# Binding a heavy metal transport/detoxification protein from Sediminispirochaeta

A surface that mixes exposed aromatic rings with small and charged side chains poses a chemical problem: a binder must cover the greasy parts without stranding the polar ones. Here that surface belonged to a Sediminispirochaeta heavy metal transport/detoxification protein, and the binder was a 65-residue helical miniprotein.

Target sequence: MKDKPKPIELDLQGASCASCIFAIEHEGRKLKGVKDIKVDSLRSKIVIDLDEKENDDQTEITDRVIKIVRTIGYDAQHPQT

Starting binder: PSLAEYARLFKRIFAKFMADPKQVTEDERRILVEVRAEAEKHLEEPELKSMAYTAKLMLEILEQN

A model of the two together, with the target as the first chain:
């Protein structure tokens, strides 16, 4: 079944504590187009599930998540291939 | 109180907040205000910057009762 958007992953630097994970997830869930957001601290990734109706540019959503992470005190970027 | 003592208090209050925000007492809310204020003096340190941010966020959530 391929009718759901794939999750987006970002690389996360520095944030491993429970309170910083909470802040990232709480603020990220407020973003338009984000169905859910989770920090996978073992892989140092932020995993973003998009709203099923969201067809907008994923780059804008990921840029906003990166800005949230930097505002909290850490860093995030697009994964390198 | 030292930064280390504030960090221990913050962790304890955060754990209560995650279990049930209603269990956070008025005295613990005042401690969060102090934690935020002290951590804001050290924003060059990522852990203290994030502690200040999260303390502010917890206070905002508690105020929305």
């Amino acid at each position: 079944m391929k009718d759901k958007p794939k999750p987006i992953e970002l690389d996360l630097q520095g944030a491993s504590c429970a309170s910083c994970i909470f802040a990232i997830e709480h603020e990220g869930r407020k973003l338009k187009g984000v169905k859910d957001i989770k920090v996978d601290s073992l892989r140092s990734k932020i995993v973003i599930d998009l709203d099923e109706k969201e067809n907008d540019d994923q780059t804008e959503i990921t840029d906003r998540v990166i800005k949230i992470v930097r505002t909290i005190g850490y860093d995030a970027q697009h994964p390198q291939t | 109180p030292s930064l280390a003592e504030y960090a221990r208090l913050f962790k304890r209050i955060f754990a209560k907040f995650m279990a049930d925000p209603k269990q956070v007492t008025e005295d613990e809310r005042r401690i969060l205000v102090e934690v935020r204020a002290e951590a804001e003096k050290h924003l060059e340190e990522p852990e203290l910057k994030s502690m200040a941010y999260t303390a502010k966020l917890m206070l905002e959530i508690l105020e929305q009762n």

All structures were computed, and changes in binding reflect a model's judgment of each interface rather than a measurement. Each mutant was built on and compared with the incumbent, the best design so far. All swaps were in the binder.

## Helices 1 and 3 against the target

The first mutant changed phenylalanine 10 to leucine, glutamate 47 to tyrosine, lysine 49 to glutamine and leucine 57 to tyrosine. These had respectively met the target's Ser19, Tyr74 (barely), Gly73 and a helical patch of Phe22, Ala23, His26 and Glu27. The predicted loss was large, with no reliable pose. Tyrosine may have crowded the patch, though no swap was isolated.

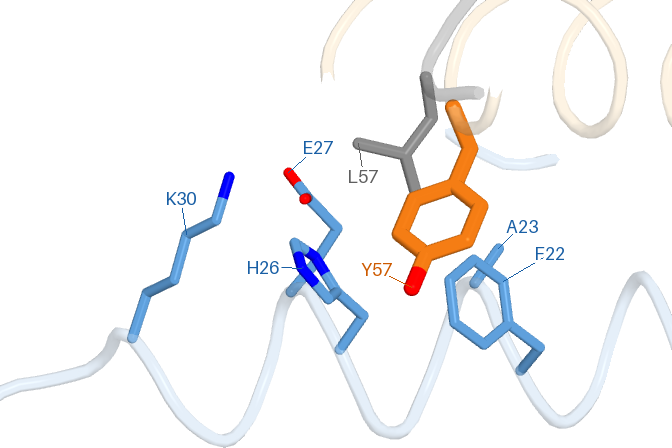
Leucine 57 to tyrosine, overlaid on the incumbent's pose near target Phe22 and His26, with the old side chain gray, the new orange and target residues blue. The close-ups each come from a single predicted structure, whose polar contacts are dashed; a bond that most other predictions lack is treated as absent in the text.

Next, phenylalanine 10 to serine, phenylalanine 14 to threonine, lysine 49 to histidine and threonine 54 to alanine were combined. Phe14 had covered the target's Ala18, Ser19 and Phe22, and Thr54 also touched Ser19. The modelled interaction got much weaker, leaving the binder's placement uncertain. Shrinking the side chains around target Ser19 probably sacrificed buried surface.

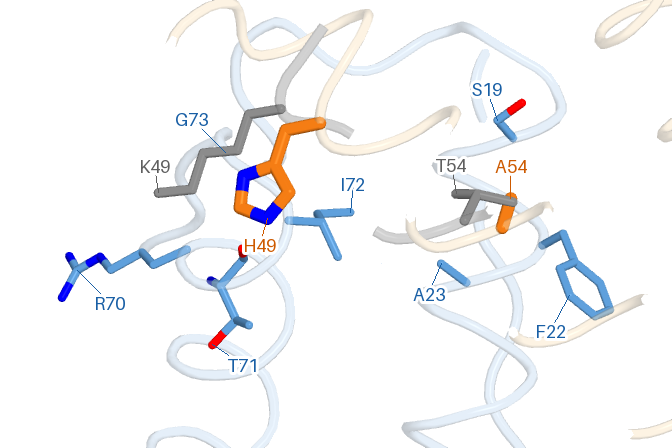
Lysine 49 to histidine and threonine 54 to alanine, with target Ser19, Ile72 and Gly73.

Another mutant carried phenylalanine 14 to tyrosine, glutamate 47 to tyrosine, serine 50 to alanine and leucine 57 to phenylalanine. Ser50 had rested against the target's Ile72 and Tyr74, hydrogen-bonding to Tyr74 and, backbone to backbone, to Ile72. This was expected to be a far weaker binder, and no dependable pose emerged. Alanine lacks a hydroxyl, and the bulkier neighbors may have fitted poorly.

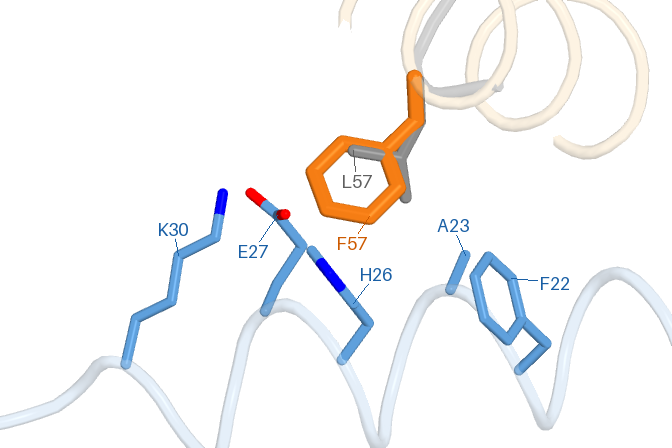
Leucine 57 to phenylalanine, overlaid on the incumbent's pose near target Phe22, Ala23 and His26.

Phenylalanine 14 to leucine came with proline 46 to leucine, tyrosine 53 to histidine and threonine 54 to asparagine. Pro46 had leaned on the target's Tyr74, while Tyr53 spanned its Ala23, Glu27, Thr71 and Ile72 and hydrogen-bonded to Glu27. The set was predicted to destabilize the complex severely. New contacts could not be assigned, but histidine may have been too short for that span.

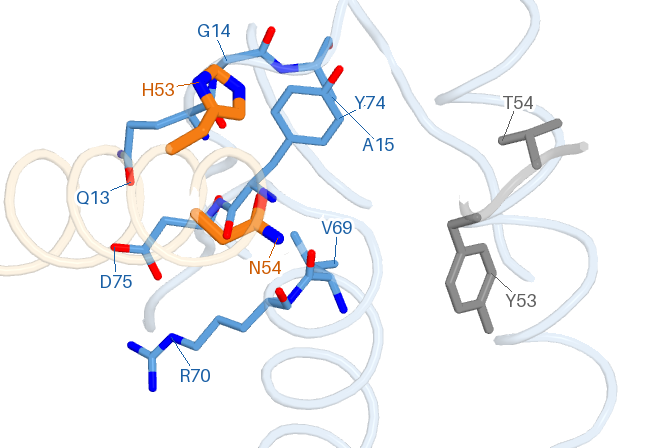
Tyrosine 53 to histidine and threonine 54 to asparagine, overlaid on the incumbent's pose near target Arg70, Tyr74 and Asp75.

Phenylalanine 14 to leucine recurred with proline 46 to lysine, leucine 57 to isoleucine and isoleucine 61 to valine. Ile61 had shared the target's Phe22 and His26 with Leu57. Predicted binding fell sharply, without a settled pose. Three swaps kept their hydrophobic character, hinting that shape mattered too.

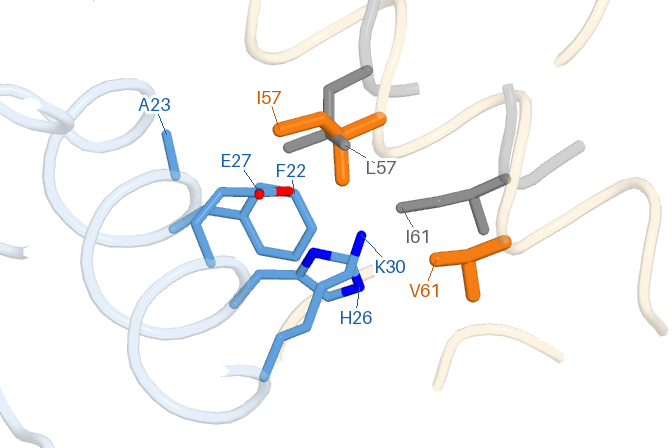
Leucine 57 to isoleucine and isoleucine 61 to valine, beside target Phe22 and His26.

## The contacts around Ser19, Phe22 and Glu27

The following mutant changed phenylalanine 10 to glutamine, phenylalanine 14 to histidine, tyrosine 53 to arginine and leucine 57 to glutamate. The originals had covered the target's helix from Ala18 to Glu27. The modelled interaction became far weaker and the pose unreliable. Burying polar groups is costly, and the new glutamate may also have repelled target Glu27.

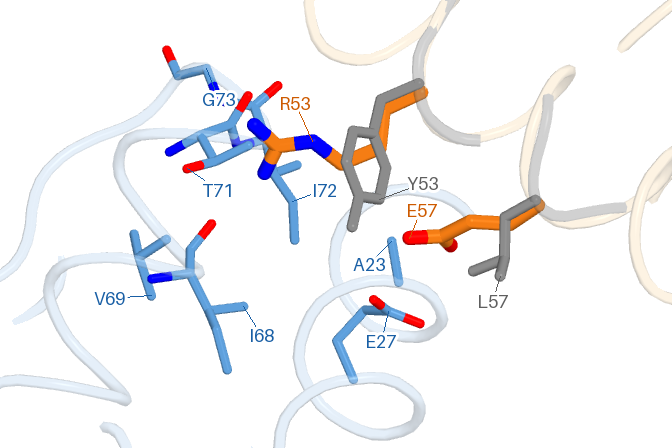
Tyrosine 53 to arginine and leucine 57 to glutamate, overlaid on the incumbent's pose near target Ala23, Glu27 and Ile72.

The same positions, with the same original partners, then took phenylalanine 10 to glutamate, phenylalanine 14 to histidine, tyrosine 53 to phenylalanine and leucine 57 to phenylalanine. A large predicted loss followed, with no trustworthy arrangement. Removing the Tyr53 hydroxyl, the likely partner of target Glu27, was one possible cause.

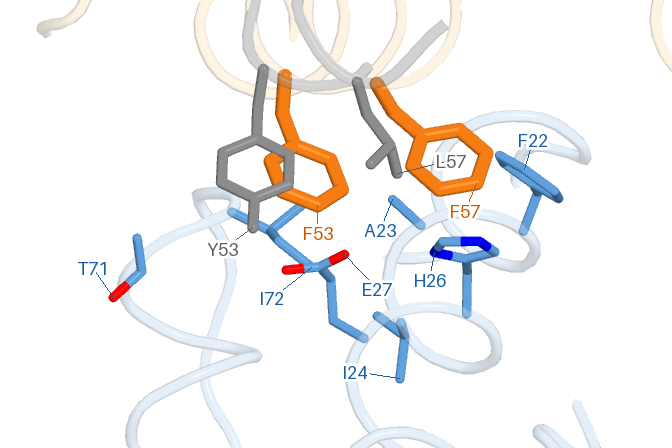
Tyrosine 53 and leucine 57 each to phenylalanine, overlaid on the incumbent's pose near target Phe22, Glu27 and Ile72.

Phenylalanine 14 to valine, glutamate 47 to tyrosine, serine 50 to aspartate and leucine 57 to tyrosine altered residues facing both the target's Phe22 and its Tyr74 loop. They were predicted to diminish binding greatly. No pose was convincing; aspartate may have been awkward to bury where serine had approached the target's backbone.

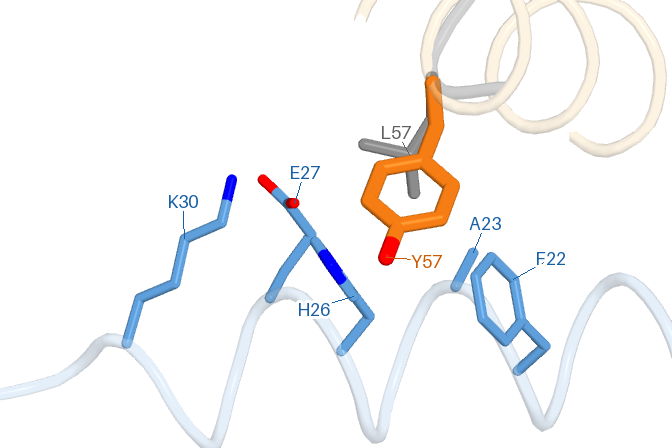
Leucine 57 to tyrosine, overlaid on the incumbent's pose near target Ala23, His26 and Glu27.

Phenylalanine 10 to leucine, phenylalanine 14 to isoleucine, lysine 49 to tyrosine and leucine 57 to methionine replaced partners of the target's Ser19, Phe22 and Gly73. This mutant was expected to be a much weaker binder and could not be placed with confidence. Aliphatic chains may have substituted poorly for the flat rings of helix 1.

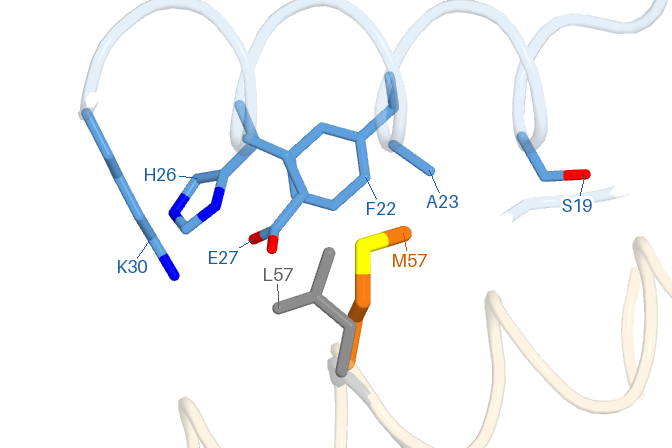
Leucine 57 to methionine, overlaid on the incumbent's pose near target Phe22, Ala23 and His26.

## Along helix 3

Proline 46 to tryptophan, serine 50 to valine, tyrosine 53 to isoleucine and threonine 54 to histidine reworked residues that had met the target's Ser19, Glu27, Ile72 and Tyr74. The predicted complex was strongly destabilized, its geometry unresolved. Losing the hydroxyls at 50 and 53 plausibly contributed, even with the binder's Phe14 and Leu57 intact.

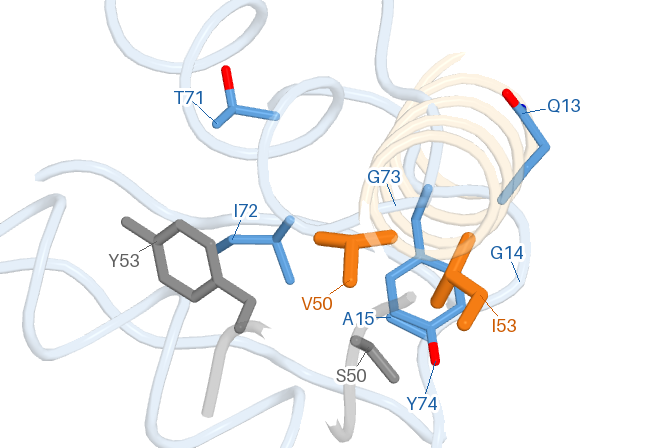
Tyrosine 53 to isoleucine and serine 50 to valine, overlaid on the incumbent's pose near target Ile72, Gly73 and Tyr74.

Glutamate 47 to leucine and lysine 49 to arginine, by the target's Tyr74 and Gly73, accompanied leucine 57 to isoleucine and isoleucine 61 to valine, over its Phe22 and His26. The modelled interaction weakened drastically and yielded no firm pose. Branching close to the backbone at 57 and shortening 61 may have loosened the packing.

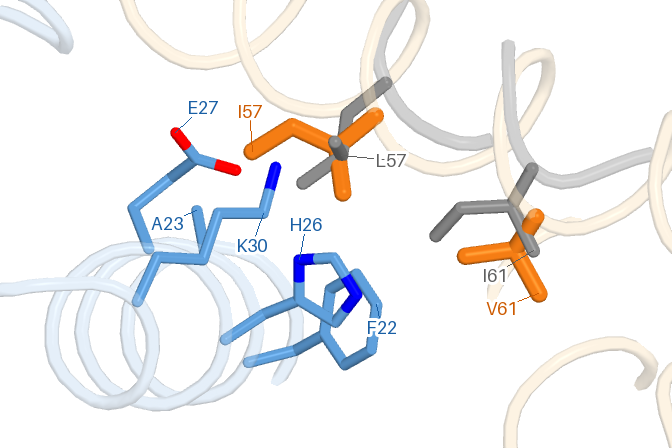
Leucine 57 to isoleucine and isoleucine 61 to valine, with target Phe22, His26 and Glu27.

## The rim and outer surface

Lysine 11 to glutamate, aspartate 27 to glutamate, arginine 36 to glutamate and glutamate 60 to aspartate changed binder residues with no lasting target contact. Together they were predicted to boost binding, and the mutant became the incumbent. Only Glu11 reached the target, grazing Ser19. The added negative charge may have helped, but the contacts did not explain the result.

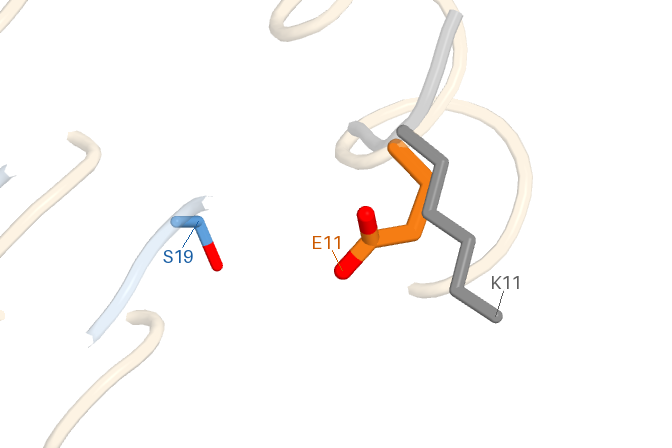
Lysine 11 to glutamate, beside target Ser19.

Onto this went leucine 3 to isoleucine, proline 21 to leucine, leucine 43 to alanine and glutamate 63 to alanine, none at a steady contact. The result was a predicted gain, and all four were carried forward. The new residues also stayed clear of the target, so any effect was presumably indirect, perhaps through the binder's fold.

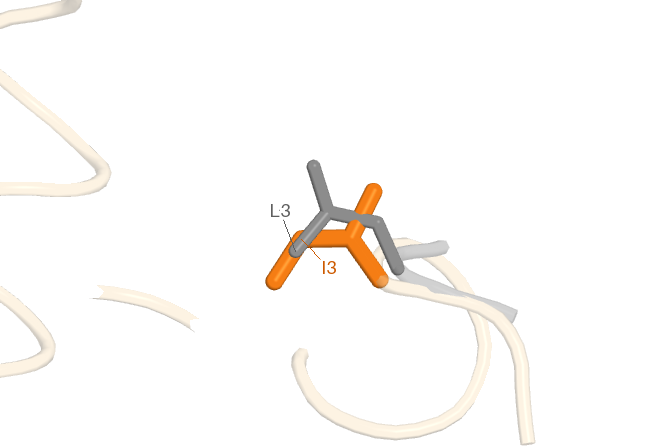
Leucine 3 to isoleucine, with no target residue close enough to draw.

Leucine 9 to methionine, lysine 22 to serine, glutamine 23 to leucine and glutamate 47 to lysine followed. Only Glu47 had brushed the target, at Tyr74. Predicted binding was essentially unchanged, and the incumbent stayed. Lys47 kept that glancing contact, suggesting the position tolerated either charge.

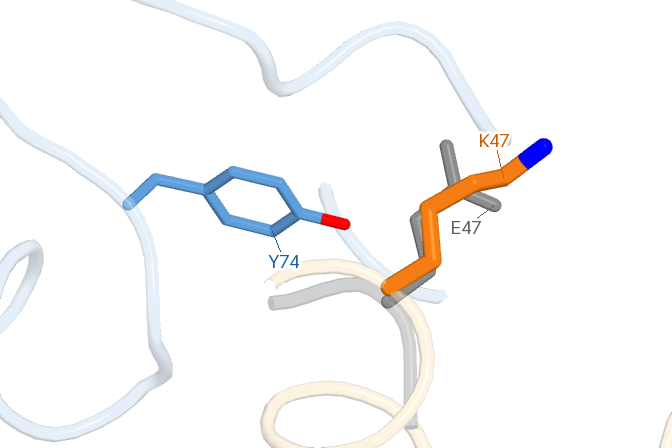
Glutamate 47 to lysine, beside target Tyr74.

## The central patch and its surroundings

One mutant combined glutamate 11 to valine, phenylalanine 14 to leucine, lysine 49 to glycine and leucine 57 to asparagine. The old residues had touched the target's Ser19, Gly73 and the patch around Phe22. It was expected to be a far weaker binder, with no credible pose. Cover over target Phe22 probably suffered, and glycine may have loosened helix 3.

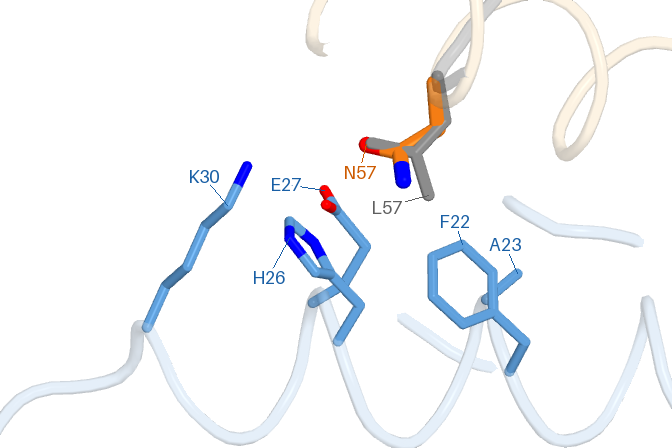
Leucine 57 to asparagine, overlaid on the incumbent's pose near target Phe22, Ala23 and His26.

Leucine 9 to methionine and lysine 22 to serine returned with glutamate 27 to arginine and leucine 48 to tyrosine, all at binder positions lacking steady contacts. The modelled interaction held about level, so the incumbent remained. The replacements made no lasting contacts either, which probably explained their indifference.

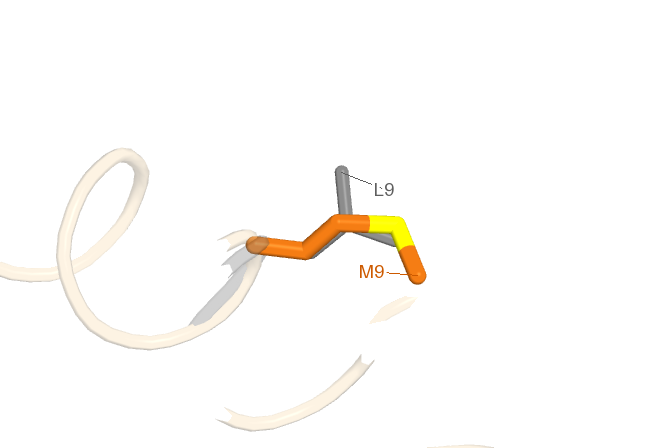
Leucine 9 to methionine, with no target residue near enough to show.

## What the target wanted

The best design was the thirteenth mutant, carrying its own swaps and those of the twelfth. It had a confidently modelled interface and was expected to be a stronger binder than the start.

Final binder: PSIAEYARLFERIFAKFMADLKQVTEEERRILVEVEAEAEKHAEEPELKSMAYTAKLMLDILAQN

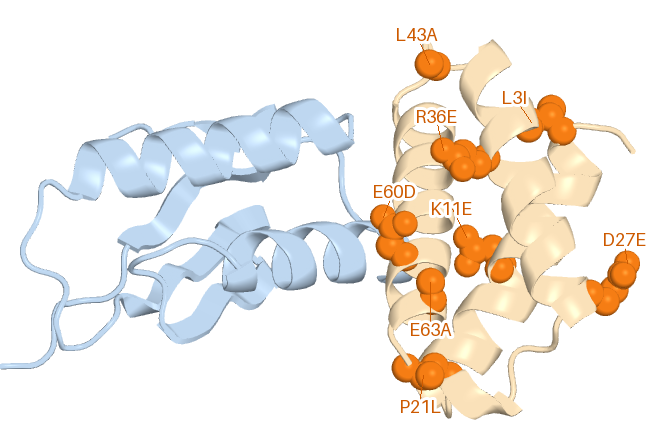
The final complex, with the target pale blue, the binder pale orange and side chains differing from the start as orange spheres.

The predictions favored keeping the original hydrophobic face: binder Phe10 and Phe14 over target Ser19, and Phe14, Phe17, Met18, Leu57 and Ile61 around target Phe22. They also favored a long, hydrogen-bonding aromatic at 53 for target Glu27 and a small hydroxyl side chain at 50, with Pro46 and Lys49 alongside, for the target's Ile72 to Tyr74 stretch. Binder Phe17 and Met18 were never varied, and Thr54 no longer made a steady contact in the final model.

The pattern to avoid was changing several packing residues at once, even conservatively. Every large predicted loss included a swap at 14, 53 or 57, although none was tested alone. The predicted gains came from leaving that face intact and altering positions outside it.